Designing an antibody Fv against an RNA polymerase sigma factor

The site on this alphaproteobacterial RNA polymerase sigma factor posed a mixed chemical problem. Its helices presented aromatic and aliphatic side chains among charges of both signs, next to an acidic loop. An antibody had to cover nonpolar surface while leaving the charged groups either paired or in water.

The target sequence: MAAKADWEAALRGDRAAFQAIVTPHLKELFEAARRELQYRVAIGDLGPDDLAPEELAGEVLIRAWQDRHRRPPGVGTRAWLLALLFRVVDDIVRREARFRNLARVSLEAPVPAEPVYDDDESF

The starting Fv: VH: EVKLEESGGGLVQPGGSMKLSCAASGFTSDITFINWVRQSPEKGLEWVAEIIILLFIGAIYYAESVKERFTILRDDSKSSVYLQMNSLRAEDTGIYYCSRFTVKREKGKSYRSDVWGAGTTVTVSS VL: DIQMTQSPTSLSASVGETVTITCRTSENNVLSLTWYQQKQGKSPQVLVYNAKKLYDGVPSRFSGSGSGTQYSLKINSLQPEDFGTYYCQHTTDLGVTFGGGTKLEIK

This is the structural model for those sequences.
């Protein structure tokens, strides 16, 4: 478990302190990522090859570093990393749903004409 | 066609020390798993240690049989990972491989990318 | 401590035959399972990862199956290049474990 001093150092940009904070939780984060992706594939939110657990866990760690100043008071490292996991996967799923909606609209209704730059002088 | 190359093997007496190196690609934003795996005729493939690398983060894990005797070291300036082996025993004899896997993304799909070195031989003999 | 049993330890087969290699684990806390092929004098090469996913460039005559405590690698219509040693690998929260290997020899 990370000491309060380690989080203070990490907030100041101390990379070794941040590493010490997250390292004890990495294997659990991979387990959680795998379980969440299995669930999302099972309910149809993602295809089986759309995202790997390792990629999801990596993105969570990057966001944890970038957003370290936004960890709520009283939320421990483990709980925070798991909360970030769900937010990251939700964001990805919403992005994929938007792409499916755009594709479905193209198949079922005329797409409004966009300026296609057909007047490229290099014809 | 990234290739890993191990070096540093050789003959050493029991109780001795040896340092193996694994030249790896530079670190990226992709999470990377580097493992040391050894092989002997008696035991086949046996996992030794792992380092998980993401940016500045390096999480290290050891097999119980080598814990407290072996140490993974990381040198980002040389894009290298090392295995420092101390208090060597006859049962540490074998071919030592380093392997690296990452997950890469193309056309909206993820795929695994594995690279193994050719191995370096360590012989612990009195 | 996770025990892994890979069977058979060795197998003789002819070109064109179909063979199956199995791995069993004492506990079902496996995070991932990988199958490797190792030809004599070479380093291991991945065939199948995540139990069922074929590694890029591996022929479709290879397939993986299983979950929980039992996994299998099936090789349909053996080719001359398929002879060698096969290993399963389990990853858990405690580390990595290899099976004992299966030597596949030409009959």
């Amino acid at each position: 478990m990370a000491a309060k001093a380690d989080w203070e150092a990490a907030l100041r940009g101390d990379r070794a302190a941040f590493q010490a904070i997250v390292t004890p939780h990495l294997k659990e984060l991979f387990e959680a990522a795998r379980r969440e992706l299995q669930y999302r594939v099972a309910i149809g939110d993602l295809g089986p090859d759309d995202l790997a657990p390792e990629e999801l866990a990596g993105e969570v760690l990057i966001r944890a570093w970038q957003d370290r100043h936004r960890r709520p008071p009283g939320v421990g490292t483990r709980a925070w990393l798991l909360a970030l996991l769900f937010r990251v996967v939700d964001d990805i799923v919403r992005r994929e749903a938007r792409f499916r909606n755009l594709a479905r609209v193209s198949l079922e209704a005329p797409v409004p004409a966009e300026p296609v730059y057909d007047d490229d002088e290099s014809f | 066609e990234v290739k890993l190359e191990e070096s540093g093997g050789g003959l050493v007496q029991p109780g001795g020390s040896m340092k193996l190196s694994c030249a790896a690609s530079g670190f990226t934003s992709d999470i990377t798993f580097i493992n040391w795996v050894r092989q002997s005729p008696e035991k086949g493939l046996e996992w030794v240690a792992e380092i998980i690398i993401l940016l500045f983060i390096g999480a290290i894990y050891y097999a119980e049989s080598v814990k407290e005797r072996f140490t993974i070291l990381r040198d980002d300036s040389k894009s290298s990972v090392y295995l420092q082996m101390n208090s060597l025993r006859a049962e540490d004899t074998g071919i030592y491989y380093c392997s690296r896997f990452t997950v890469k993304r193309e056309k909206g799909k993820s795929y695994r990318s594995d690279v193994w070195g050719a191995g370096t031989t360590v012989t612990v003999s009195s | 401590d996770i025990q892994m049993t890979q069977s058979p330890t060795s197998l003789s087969a002819s070109v064109g035959e179909t063979v199956t290699i199995t791995c069993r684990t004492s506990e079902n806390n496996v995070l991932s399972l990988t199958w490797y092929q190792q030809k004599q004098g070479k380093s291991p090469q991945v065939l199948v990862y995540n139990a069922k996913k074929l590694y890029d460039g591996v022929p479709s005559r290879f397939s993986g199956s299983g979950s929980g405590t039992q996994y299998s690698l099936k090789i349909n219509s053996l080719q001359p290049e398929d002879f060698g040693t096969y290993y399963c690998q389990h990853t858990t929260d405690l580390g990595v474990t290899f099976g004992g290997g299966t030597k596949l020899e030409i009959k």

Residues are numbered sequentially along each chain, without an antibody numbering scheme. All structures and mutation effects here came from computational prediction of the interface, not from measurement.

In the starting model, CDR-H2 lay across the target's hydrophobic residues, CDR-H3 met its acidic loop, and the light chain made a few further contacts. Each round was compared with the parent sequence, meaning the best design up to that point.

Round 1 combined heavy-chain F33→W and F56→I with light-chain K53→N, and was predicted to be severely damaging. In the parent, heavy-chain F33 rested against target F30 and E54, heavy-chain F56 lay against target R15, F18 and W65, and light-chain K53 paired with target D49. The variant could not be placed reliably, so the blame could not be divided among the bigger ring, the lost ring and the lost charge.

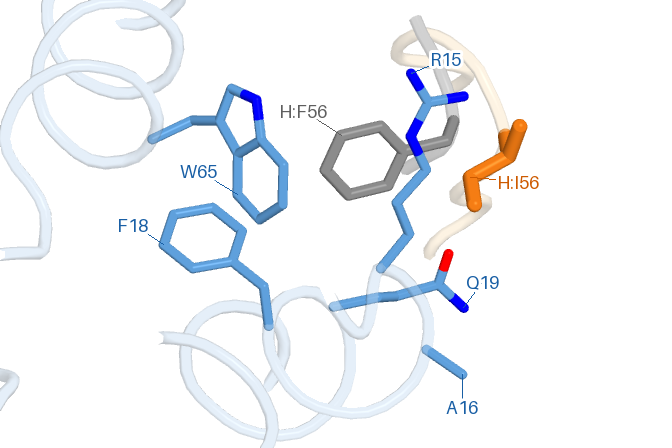
Heavy-chain F56→I laid onto the parent's pose near target R15, F18, Q19 and W65, with the old side chain gray, the new one orange and target residues blue. In every panel, a dashed line is a polar contact in that particular model; a bond that most other predictions lack is treated as absent in the text.

Round 2 made light-chain D93→R in CDR-L3, and computed binding went up. The aspartate had sat close to target E31, negative beside negative. Arginine formed salt bridges with target E28 and E31 and leaned on target K27, so the gain probably came from turning repulsion into attraction. This became the parent sequence.

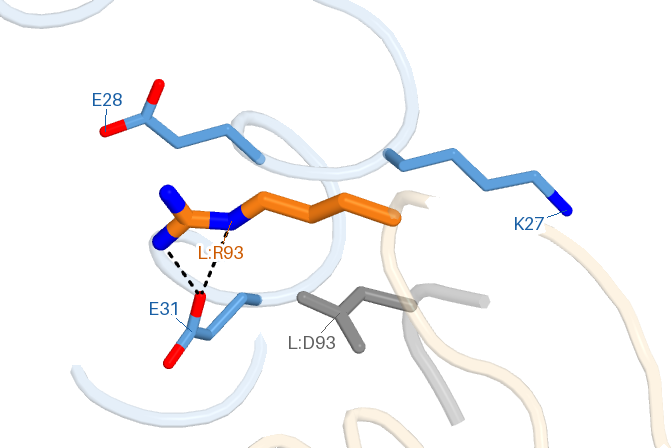
Light-chain D93→R beside target K27, E28 and E31.

Round 3, heavy-chain E50→Y in CDR-H2, scored far below the parent. The glutamate had formed a salt bridge with target K27, which tyrosine only grazed, and light-chain R93 also lost its bridge to target E28. A bulky neutral ring apparently could not replace the lysine's charged partner.

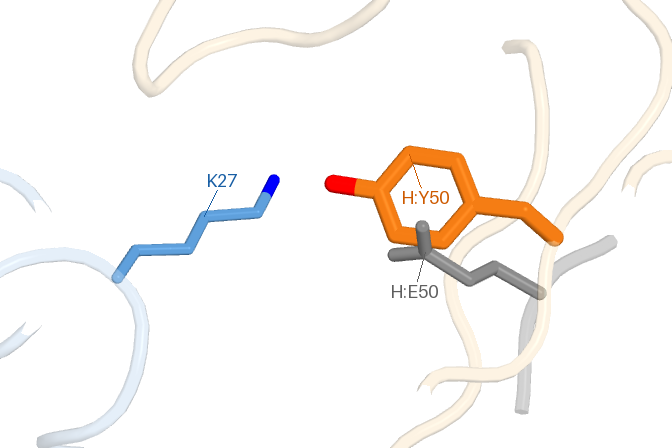
Heavy-chain E50→Y beside target K27.

Round 4 brought heavy-chain L54→V and G58→I together with light-chain T92→S, a set predicted to be tolerated. In CDR-H2, the shorter valine kept target L61 but no longer reached target G58. Heavy-chain I58 retained the hydrogen bond to target Q19, as a bond made through the backbone can, and light-chain S92 remained marginal to the interface. With no net gain, the parent was kept.

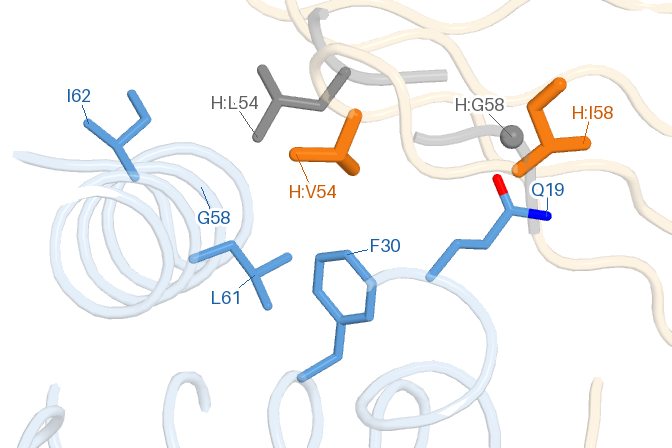
Heavy-chain L54→V and G58→I among target Q19, F30, G58, L61 and I62.

Round 5 tried heavy-chain V103→I in CDR-H3, and computed binding stayed about level. Valine had touched target A52, E54 and E55, while isoleucine kept only the glutamates. The extra carbon seemed to buy nothing and was not carried forward.

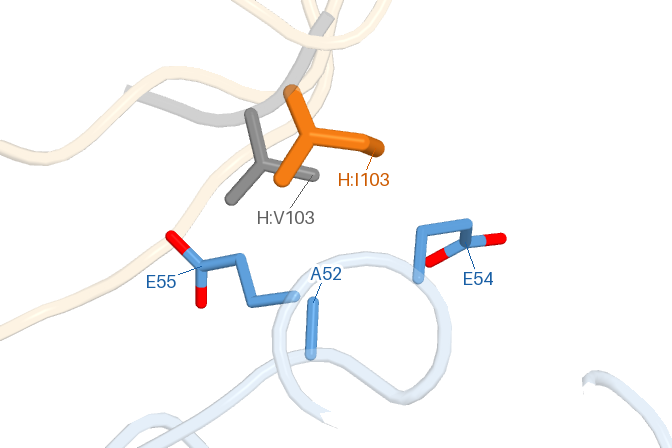
Heavy-chain V103→I near target A52, E54 and E55.

Round 6 joined heavy-chain L55→A to light-chain V30→F and K52→N, and was predicted to be advantageous. In CDR-H2, alanine settled against target I62, which leucine had only brushed, and neighboring heavy-chain L54 gained target L26 and F30. In CDR-L1, phenylalanine lay against target R34 and R35, where valine had made no lasting contact. Light-chain position 52 had no stable contact before or after.

The smaller residue may have let CDR-H2 seat more closely, and aromatic rings often sit well against arginines, but no mutation was tested alone. All three entered the parent sequence.

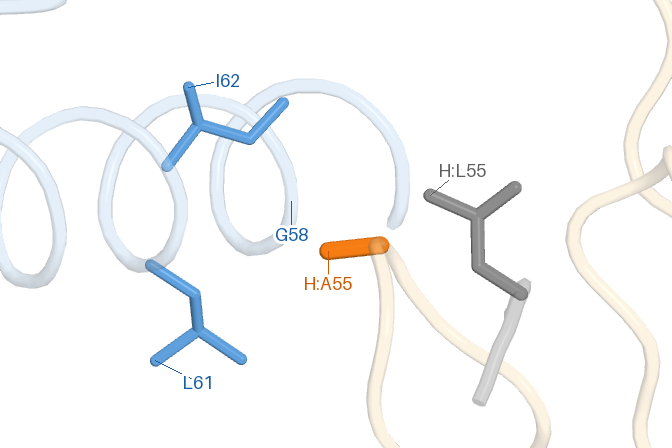
Heavy-chain L55→A near target G58, L61 and I62, with the old binder laid onto the new pose.

Round 7, heavy-chain I57→V with light-chain L31→G and R93→K, scored about the same as the new parent. The CDR-H2 valine kept target Q19 and L61 and added V22, while glycine replaced a CDR-L1 leucine that by now only skimmed the target. Lysine gave up the bridge to target E31 and rested against target E28. These looked like modest exchanges, and none was adopted.

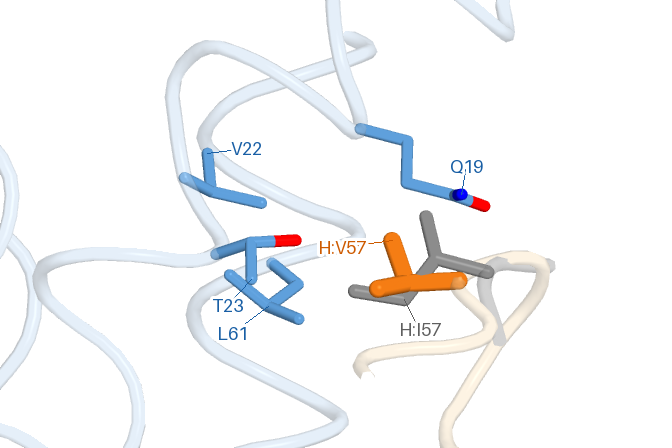
Heavy-chain I57→V near target Q19, V22, T23 and L61.

Round 8 made heavy-chain L54→T, and computed binding went down sharply. Leucine had nestled among target L26, F30, A57, G58 and L61, whereas threonine hardly reached L61. Heavy-chain A55 also lost target I62. Since similarly sized valine had been tolerated in round 4, the likelier problem was bringing a hydroxyl to a nonpolar patch.

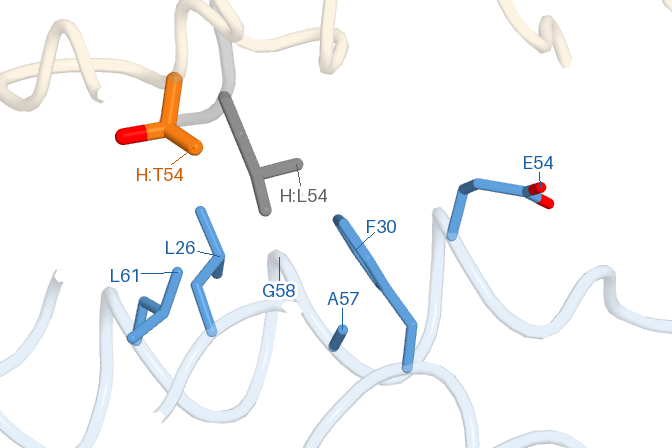
Heavy-chain L54→T among target L26, F30, A57, G58 and L61.

Round 9 combined heavy-chain F33→R and G58→K with light-chain K53→T, and scored far below the parent. It replaced the CDR-H1 ring on target F30, added a charge near target Q19, and removed the CDR-L2 lysine that had engaged target D49 and the P48 backbone. No dependable pose emerged to show which change mattered.

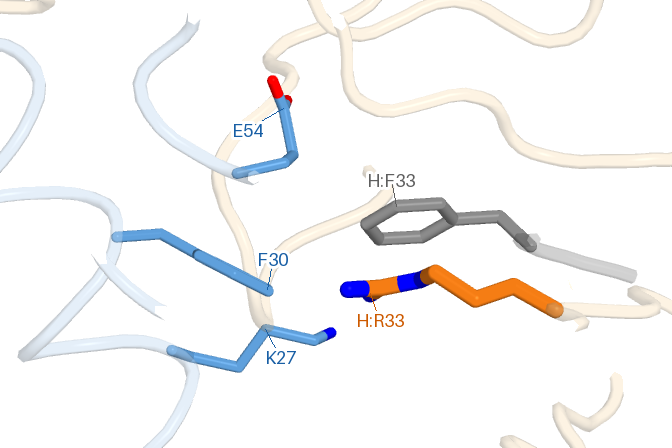
Heavy-chain F33→R laid onto the parent's pose near target K27, F30 and E54.

Round 10 introduced heavy-chain F33→S and V103→S with light-chain F30→N, and was predicted to be highly damaging. The old heavy-chain residues had covered target F30, E54 and E55, and the light-chain ring had covered target R34 and R35. Smaller polar groups plausibly gave up that packing, although the modelled complex was too uncertain to confirm it.

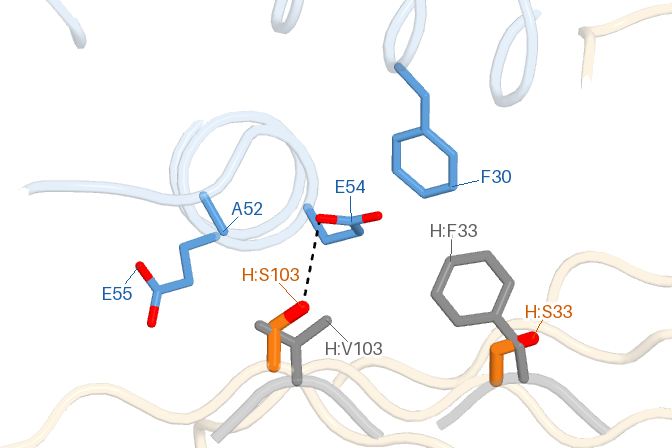
Heavy-chain V103→S and F33→S near target F30, A52, E54 and E55.

Round 11 tested light-chain R93→K alone, which was predicted to be tolerated. The salt bridge moved from target E31 to target E28, suggesting that positive charge near these glutamates mattered more than the exact partner. Arginine stayed in the parent sequence.

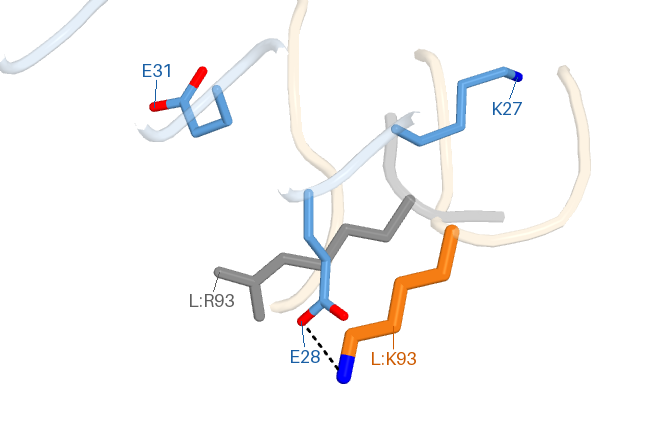
Light-chain R93→K beside target K27, E28 and E31.

Round 12 isolated heavy-chain F33→R, and computed binding fell steeply. Arginine still lay against target F30 and E54 and even added a salt bridge to E54. Elsewhere, contacts with target T23 and K27 were lost and others with A52 and E54 were gained, which did not readily explain so large a drop. Perhaps a flexible, charged side chain was a poor substitute for a rigid ring next to target F30.

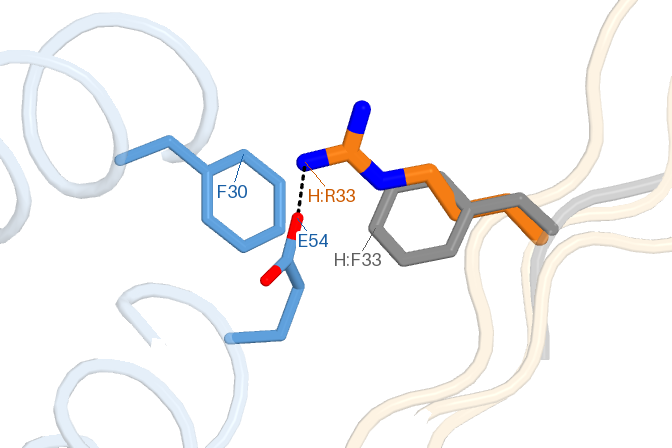
Heavy-chain F33→R beside target F30 and E54.

Round 13 took heavy-chain L54→V on its own and scored roughly level with the parent, which was retained. Valine kept target L26 but gave up target F30, A57, G58 and L61. Because valine and threonine have nearly the same shape, the contrast with round 8 suggested that nonpolar character counted for more here than reach.

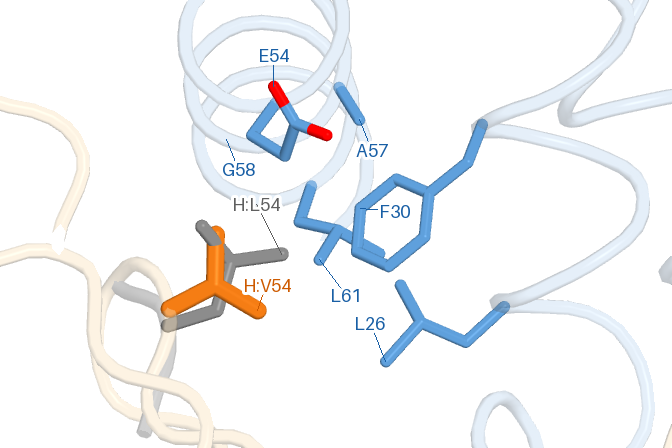
Heavy-chain L54→V among target L26, F30, A57, G58 and L61.

Round 14 combined heavy-chain L54→Q and A59→S with light-chain L31→M, and was predicted to be severely damaging. In the parent, heavy-chain L54 occupied the hydrophobic patch, heavy-chain A59 touched target T23, and light-chain L31 grazed target R34 and Q38. The variant had no trustworthy placement. A penalty for polar glutamine would fit the threonine result, but the other mutations could have contributed.

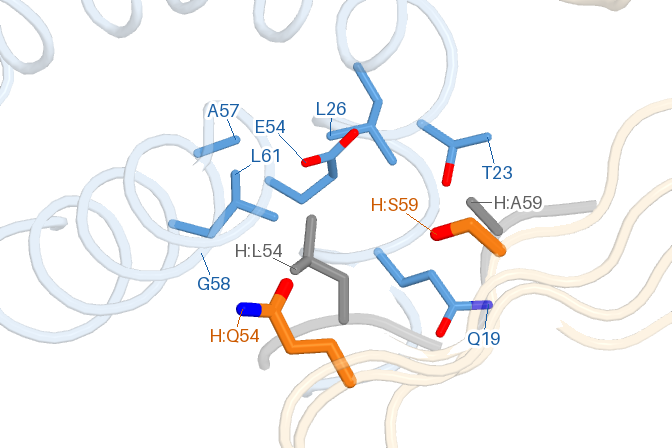
Heavy-chain L54→Q and A59→S laid onto the parent's pose near target Q19, T23, L26 and L61.

The best design overall came from round 6 and carried heavy-chain L55→A with light-chain V30→F, K52→N and D93→R. It scored far above the starting Fv, and its interface was predicted with confidence.

Its sequence: VH: EVKLEESGGGLVQPGGSMKLSCAASGFTSDITFINWVRQSPEKGLEWVAEIIILAFIGAIYYAESVKERFTILRDDSKSSVYLQMNSLRAEDTGIYYCSRFTVKREKGKSYRSDVWGAGTTVTVSS VL: DIQMTQSPTSLSASVGETVTITCRTSENNFLSLTWYQQKQGKSPQVLVYNANKLYDGVPSRFSGSGSGTQYSLKINSLQPEDFGTYYCQHTTRLGVTFGGGTKLEIK

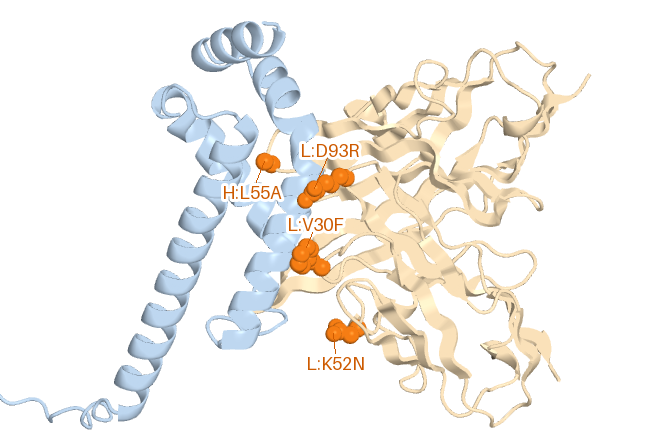
The whole final complex, with the target pale blue, the binder pale orange and side chains that differ from the start as orange spheres.

Taken together, the predictions favored a nonpolar center with matched charges around it. At the center, that meant phenylalanine at heavy-chain 33 against target F30, and leucine or valine at heavy-chain 54 facing the patch around target L26 and L61. Around it, they favored glutamate at heavy-chain 50 for target K27, and arginine or lysine at light-chain 93 for target E28 and E31. Alanine at heavy-chain 55 and phenylalanine at light-chain 30 were supported only as part of a set. The best model also kept heavy-chain F56 on target F18 and W65, and heavy-chain R105 and K109 and light-chain K53 along the acidic loop, though none was tested singly.

The predictions argued against a polar residue at heavy-chain 54, an acid at light-chain 93, and trading the heavy-chain E50 salt bridge for bulk. They also disfavored replacing heavy-chain F33, even when the substitute offered a new salt bridge.